The starting design was a 66-residue, three-helix minibinder set against a bacterial transcriptional regulator of the ArsR family. All structures and effects on binding given here came from computational prediction, and none was measured at the bench.

Target sequence: MSVTPLDSCQVTAVHPEKVALTRERIPDEREAGRLAGLFKLLGDPRRARALYALLEAGELCVCDLAASVDVAEASVSQVLRVLRTAGVVESRREGRMVYYRLADGHVRMLLDVSREHARHEGQG

Starting binder: GNDEDEDLYLSPEARRAFRKALLRTMLAIARFYYNDAKNSGDPDERYLEKLEAFMASLRAEIRALS

Predicted starting complex, target first:
């Protein structure tokens, strides 16, 4: 008995060469997991406010950052640890204080152009 | 604490992979902003030039890591 095609789930592929090329070019599951983690980090308004606070101030310790964005220090400390691992922020020690800053010019430029983009959409 | 070693458990290869992923994410976002701004009814030429320079810088860094 032949299988009657009713929709795309009953065929292997409509465009087999396009599917093969796509499979070759997309991130594998491990890389996709890292990218998803970065998107989740950046997709939280409180985390976004923390990043823009660092952009404006240059650098801040955990308590001043928490005060700047009105969020508990424990929450900010956890976010900064993950952002540091992802290469979005870096830290330095000065005496007993640890200060955080954006990791480099690419991160700073991303935040700048993103805010500028948001202003253009708001001017509809 | 006494088990903080796990907080620094990223190999140089993993750090490089994260760096490349971050740069590619930024490039994708910048390309989106560029296309959106370019196709607007009143394109901001200074903003488009800023985005072009940013994308060029990102591509150069990605090539250096490849």
């Amino acid at each position: 008995m032949s299988v009657t095609p009713l929709d795309s789930c009953q065929v292997t592929a409509v465009h087999p060469e396009k599917v093969a090329l796509t499979r070759e070019r997309i991130p594998d599951e491990r890389e996709a997991g890292r990218l998803a983690g970065l998107f989740k980090l950046l997709g939280d308004p409180r985390r976004a406010r923390a990043l823009y606070a660092l952009l404006e101030a240059g650098e801040l310790c955990v308590c001043d950052l928490a005060a700047s964005v009105d969020v508990a220090e424990a929450s900010v400390s956890q976010v900064l640890r993950v952002l540091r691992t992802a290469g979005v922020v870096e830290s330095r020690r000065e005496g007993r204080m640890v200060y955080y800053r954006l990791a480099d010019g690419h991160v700073r430029m991303l935040l700048d152009v993103s805010r500028e983009h948001a202003r253009h959409e708001g001017q509809g | 604490g006494n088990d903080e070693d796990e907080d620094l458990y990223l190999s140089p290869e993993a750090r490089r992979a994260f760096r490349k992923a971050l740069l590619r994410t930024m490039l994708a976002i910048a390309r989106f902003y560029y296309n959106d701004a370019k196709n607007s009814g009143d394109p901001d030429e200074r903003y488009l030039e800023k985005l072009e320079a940013f994308m060029a810088s990102l591509r150069a860094e990605i090539r250096a890591l490849s």

The binder lay on the target through its second and third helices. On helix 2, L22, T25, M26 and I29 covered a largely hydrophobic surface made of target L38, F39, V88, H106, V107 and L110, while binder Y33 hydrogen-bonded to target S114. On helix 3, Y47, K50, L51, F54 and L58 followed the target helix from H106 to H120. Salt bridges joined binder R19 to target D104, binder R24 to target E31, and binder K50 to target D112 and E116. Each candidate carried several binder substitutions and was compared with its parent, the best design up to that point.

A14->D/A21->E/Y33->F was predicted to make binding weaker. F33 still rested on target V113, S114 and H117, but lacked the hydroxyl that had bonded to S114. E21 reached target R34 to form a salt bridge, and position 14 stayed clear of the target. Elsewhere, binder E6 gained a bridge to target R81 and binder R24 lost its bridge to target E31. These mixed gains and losses singled out no cause, and the starting design remained the parent.

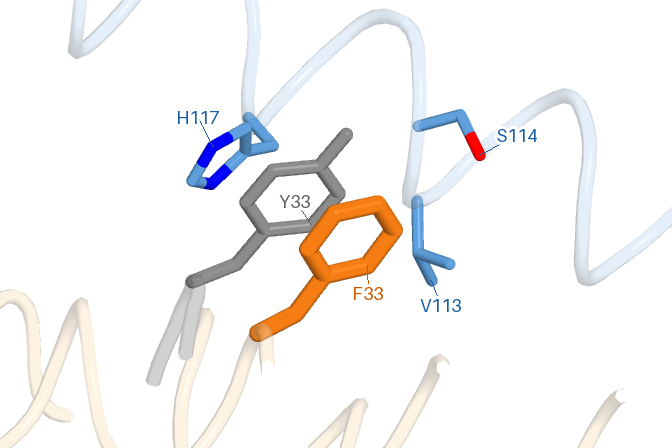
Y33->F beside target V113, S114 and H117, with the old side chain gray, the new one orange and target residues blue. Here and below, any dashes link polar atoms that lie close in one sampled model; the text counts only contacts that most of the models share.

Re: E4->Q/A21->V/F54->M on this binder — predicted to bind far more loosely. The candidate could not be placed reliably, leaving only the old contacts to reason from. E4 had made no steady contact and A21 had only grazed target L35 and L38, whereas F54 had pressed against target H106, M109, L110 and V113. A flexible methionine may have covered that patch less well than a broad ring.

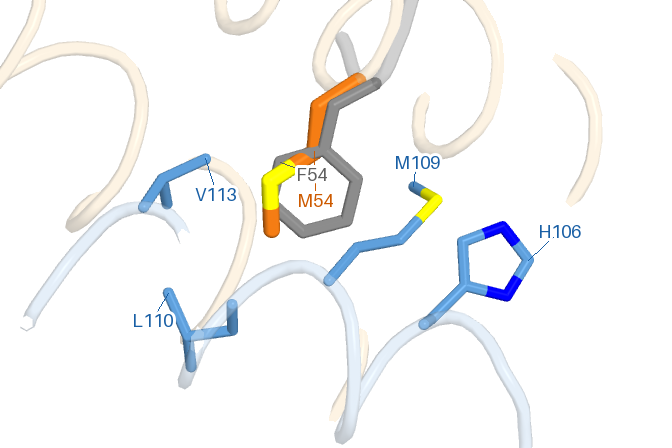
F54->M with target H106, M109, L110 and V113.

Note re A17->L/F32->N/S57->D: weakened the computed affinity. D57 kept the serine's hydrogen bond to target H106. L17 and N32 gave up only glancing contacts, with target R34 and H117 respectively. Such small contact changes did not explain the decline.

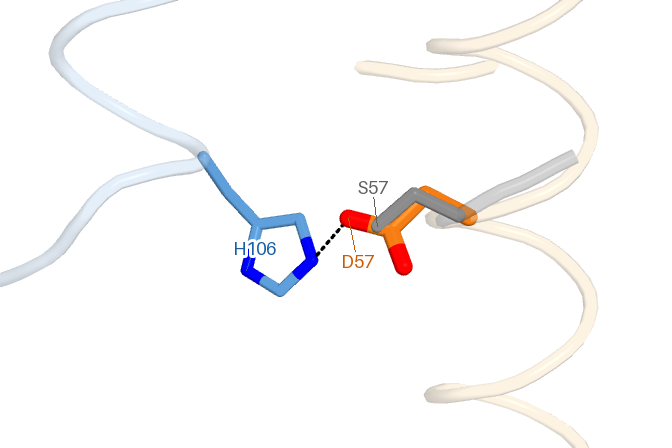
S57->D next to target H106.

F18->Q/D44->N/Y47->N/F54->S made modelled binding much weaker, and no dependable pose emerged. In the parent, F18 had leaned on target R34, Y47 on target V113, E116, H117 and H120, and F54 on the adjoining hydrophobic patch. Trading these rings for smaller polar groups probably removed too much packing, whatever was gained by neutralizing binder D44 near target E116.

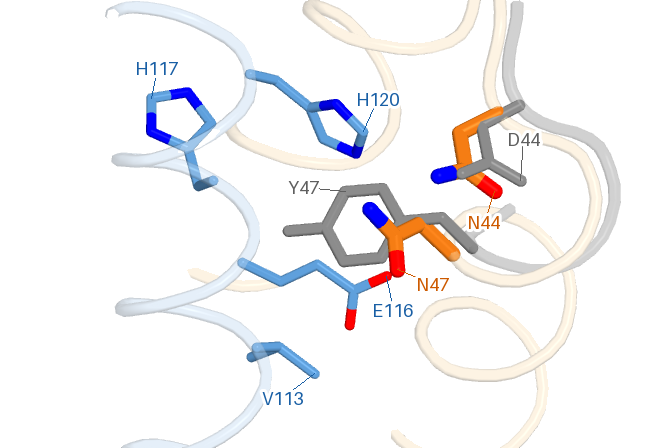
Y47->N/D44->N laid onto the parent's pose, with target V113, E116, H117 and H120.

With Y33->F/L51->I/F54->L/L58->I, the binder was expected to hold the target far more loosely, and its position was uncertain. L51 had touched target V113 and L58 target H106, on either side of binder F54. All the new side chains were hydrophobic, suggesting that shape mattered as well: leucine is smaller than phenylalanine, and isoleucine branches close to the backbone. The missing Y33 hydroxyl could also have contributed.

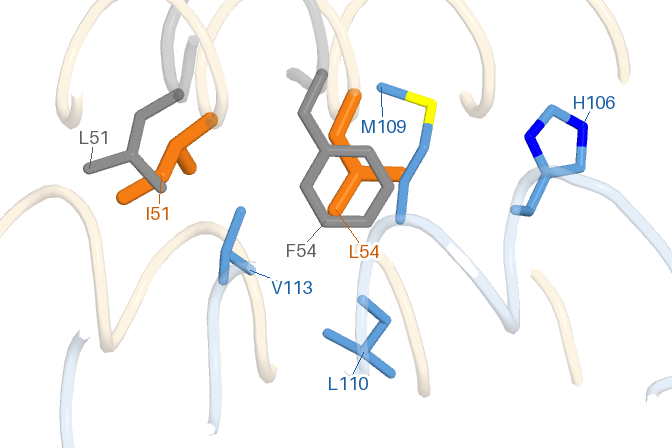
F54->L/L51->I against target H106, M109, L110 and V113.

Note re T25->V/Y33->F/D44->S: left predicted affinity about as it was. Where threonine had met target F39, valine also reached L35 and L38. F33 kept its packing but lost the bond to target S114. S44 removed a negative charge near target E116, along with the contact to H120. The effects may have cancelled, or each may have been small. The parent was retained.

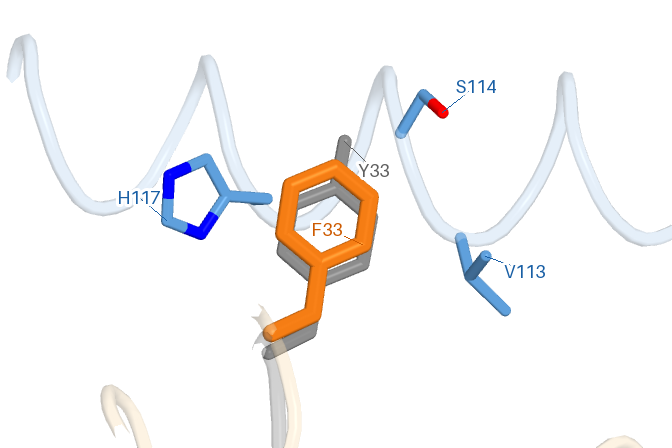
Y33->F alongside target V113, S114 and H117.

L22->Y/F32->V/Y33->R/D44->K was predicted to make binding much weaker, with no trustworthy arrangement of the complex. L22 had fitted against target L38 and V88, where a larger, more polar tyrosine may have been crowded. R33 put a charge where a ring had covered target V113 and H117. Neither could be separated from the changes at binder positions 32 and 44.

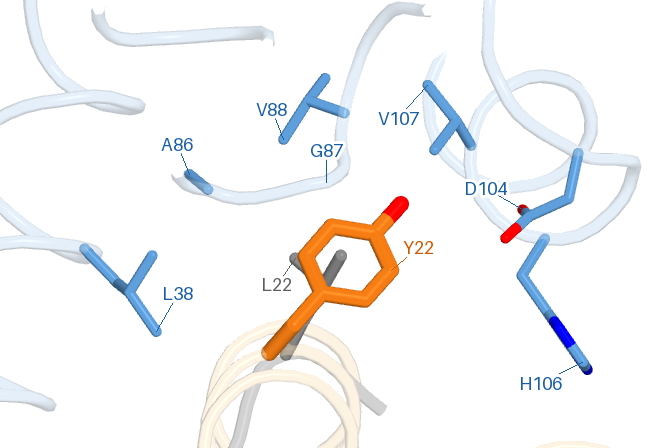
L22->Y among target L38, A86, G87, V88, D104, H106 and V107.

Re: L10->Q/A17->Q/M26->N — modelled as binding far more loosely, without a settled pose. L10 and A17 had contributed little or no contact, but M26 had reached target H106 and V107. That made position 26 the likeliest cause, since a short polar amide is a poor replacement for a long nonpolar side chain.

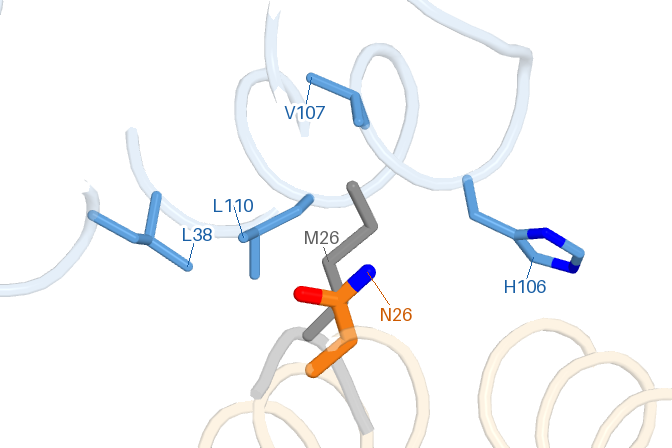
M26->N with target L38, H106, V107 and L110.

Note re D7->M/F18->L/F54->E: sharply weakened predicted affinity, and the new contacts could not be read reliably. D7 had held no steady contact, and F18 had lain against target R34. The most plausible liability was E54, which in the parent's pose would have pressed a carboxylate against nonpolar target M109, L110 and V113.

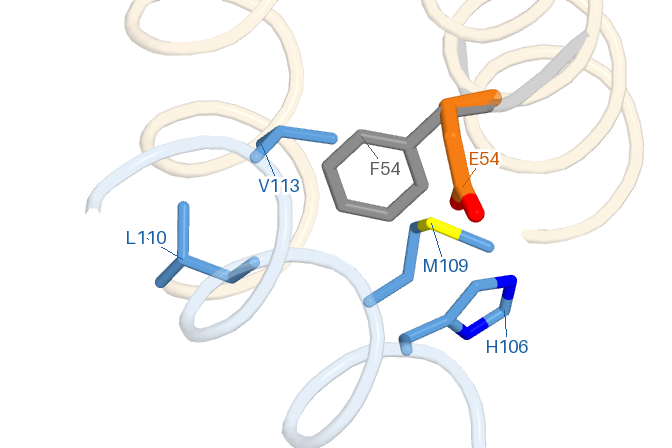
F54->E laid onto the parent's pose, beside target H106, M109, L110 and V113.

F18->M/Y33->E/D44->L made computed binding much weaker and left the placement unresolved. Glutamate at 33 removed the ring that had covered target V113, S114 and H117, and brought negative charge toward an already acidic target helix. This was a plausible cause, although the side chains that had met target R34 and H120 changed too.

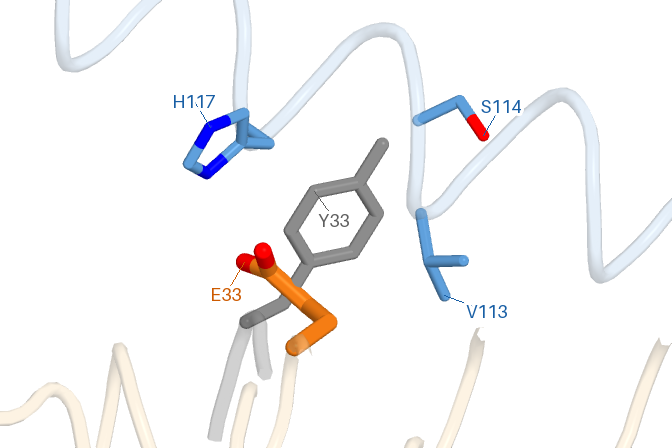
Y33->E near target V113, S114 and H117.

With E4->K/R19->E/Y33->F/Y47->F, the binder was predicted to bind far more loosely, and no convincing complex formed. E19 reversed the charge that had paired with target D104. The phenylalanines lacked the hydroxyls of Y33 and Y47, which had bonded to target S114 and the backbone of target V113. Losing these polar anchors together may have cost more than the rings could make up.

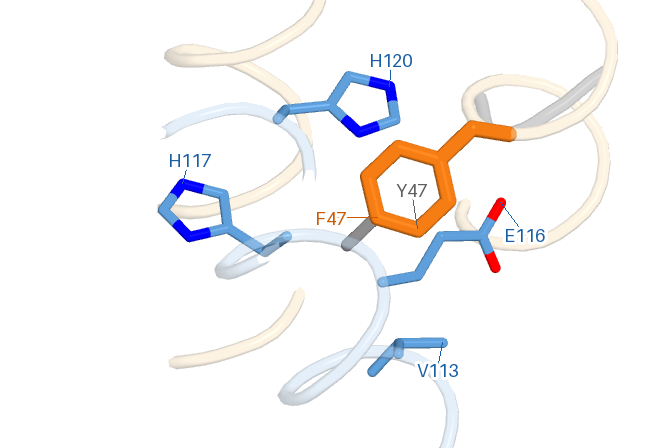
Y47->F with target V113, E116, H117 and H120.

Note re F18->H/A21->E/T25->V: improved predicted affinity, and this candidate became the parent. H18 exchanged the phenylalanine's contact with target R34 for packing on target A86 and a hydrogen bond to its backbone. E21 lay along target R34 and L35 and formed a salt bridge with R34, despite the nearby negative charge of target E31. V25 again spread across target L35, L38 and F39, a nonpolar patch suited to a methyl in place of a hydroxyl. E21 and V25 had each appeared earlier without a net gain, so the benefit may have come from H18, from the combination, or from leaving Y33 intact.

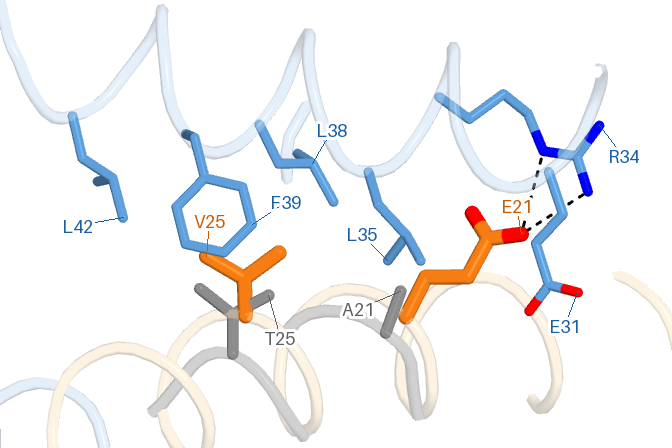
T25->V/A21->E facing target E31, R34, L35, L38, F39 and L42.

E6->F/L10->M/M26->F made modelled binding stronger, and all three substitutions were carried forward. F26 kept the methionine's contacts with target H106 and V107 and extended to L110. Positions 6 and 10 had no steady contact before or after. Better filling of the hydrophobic surface by the ring was the simplest reading, though F26 was not tested alone.

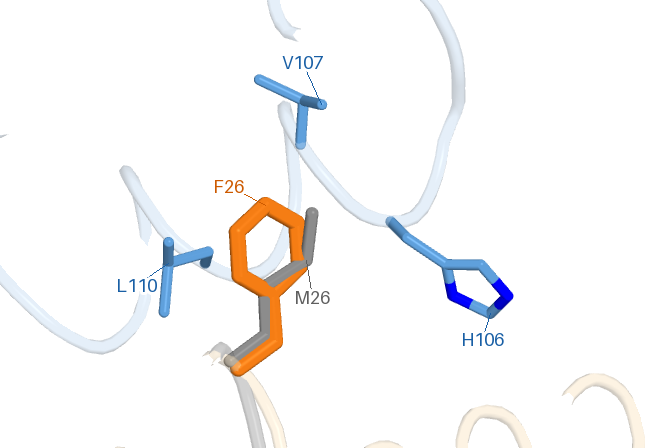
M26->F against target H106, V107 and L110.

Re: R19->E/F54->R/L58->V on this parent — expected to bind much more loosely, with no reliable pose. E19 again replaced the partner of target D104 with a like charge. R54 put a charged group in place of the ring on the hydrophobic patch, and V58 shortened a side chain that had reached target H106. Any of these could have hurt, and none was kept.

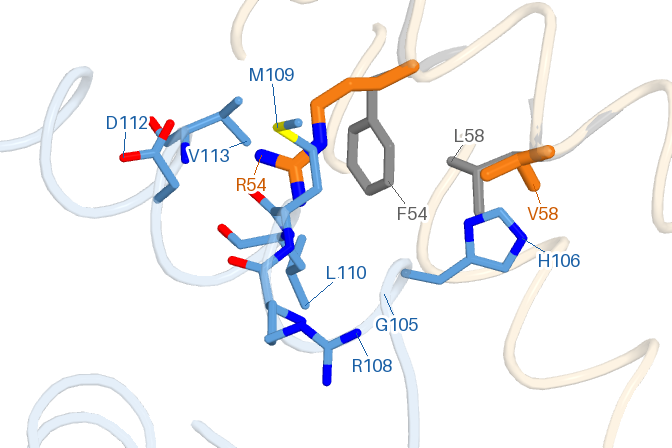
F54->R/L58->V laid onto the parent's pose, with target residues including H106, M109, L110 and V113.

Note re D5->E/R19->K/E21->D/R24->M: improved computed affinity, giving a new parent. K19 preserved the salt bridge to target D104, and D21 preserved the one to target R34 while remaining near E31. M24 gave up the bridge to target E31 and only brushed E31 and L35, and position 5 stayed out of contact. Binder Y47 gained packing on target H117 relative to the previous parent, but binder A28 left target F39 and binder E61 lost a hydrogen bond to target H106. The contacts did not account for the gain.

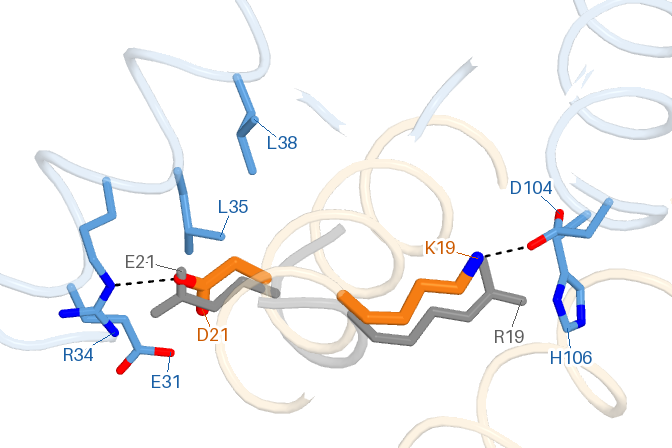
E21->D/R19->K with target E31, R34, L35, L38, D104 and H106.

D3->E/D7->E/F54->Q was predicted to make binding weaker. Q54 still met target M109 and V113 but no longer H106 or L110, and binder S57 and E61 also lost hold of target H106. E3 replaced a backbone hydrogen bond to target R84 with a salt bridge and bonded to target S91, while E7 lost a faint contact with R84. Binder M24 and A28 gained packing on target L35 and F39, respectively. The losses around target H106 apparently outweighed these additions, and the parent stood.

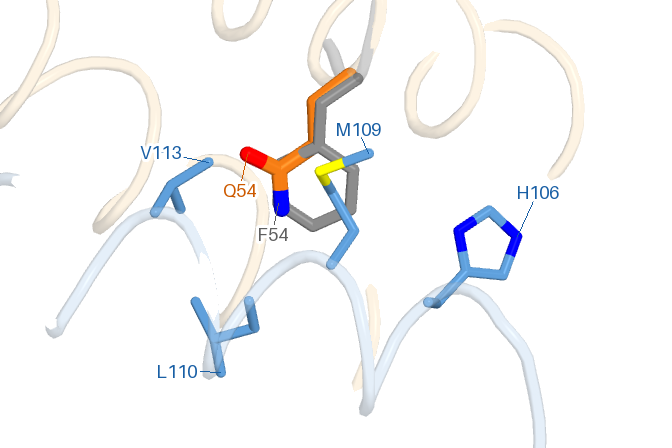
F54->Q beside target H106, M109, L110 and V113.

With D3->E/D7->W/D36->G, the binder was modelled as binding about as tightly as the parent. None of the new residues made steady contact. Positions 3 and 7 let go of target R84, and G36 lost the hydrogen bond to target H117 while removing a like charge near target E121. Those contacts may have mattered little, or relief of repulsion may have offset their loss. The substitutions were not kept.

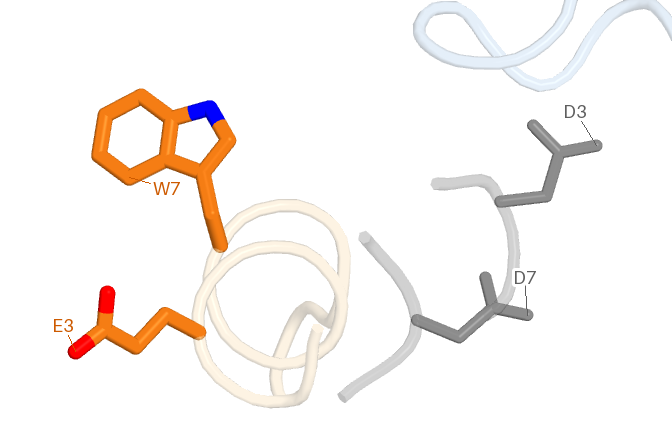
D3->E/D7->W with the parent laid onto the new pose, and no target residue near enough to be drawn.

The best design overall was the one produced by D5->E/R19->K/E21->D/R24->M. Relative to the start it carried D5->E/E6->F/L10->M/F18->H/R19->K/A21->D/R24->M/T25->V/M26->F, and it was predicted to bind far better, with a confidently modelled interface.

Final binder: GNDEEFDLYMSPEARRAHKKDLLMVFLAIARFYYNDAKNSGDPDERYLEKLEAFMASLRAEIRALS

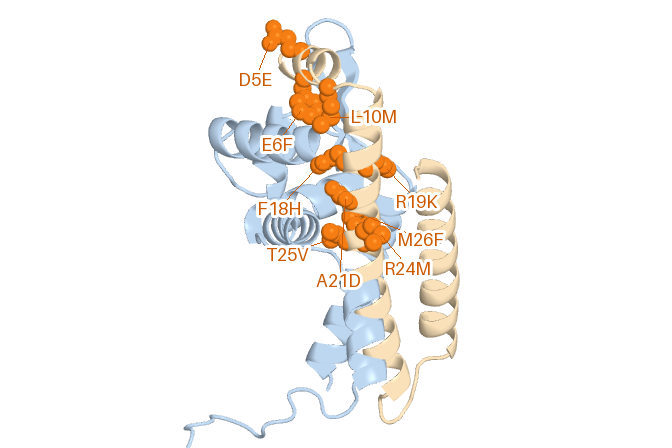
The whole final complex, with the target pale blue, the binder pale orange and side chains that differ from the start as orange spheres.

The predictions favored a hydrophobic center on binder helix 2: leucine at 22 against target L38 and V88, valine at 25 against target L35, L38 and F39, phenylalanine at 26 against target L42, H106, V107 and L110, and the unvaried I29 against target F39 and L110. They also favored aromatic rings along the target helix from H106 to H120, supplied by binder F54, Y47 and Y33. Every candidate that replaced F54 or Y47 fared worse, though always alongside other substitutions, and phenylalanine at 33 was tolerated in only one combination.

Around that center, the predictions favored a positive residue at binder position 19 for target D104, an acidic one at 21 for target R34, and a histidine at 18 bonding to the backbone of target A86, with binder K50 left to pair with target D112 and E116. They disfavored combinations that put small, polar or charged side chains at 26 or 54, a charge at 33, a tyrosine at 22 or an acid at 19.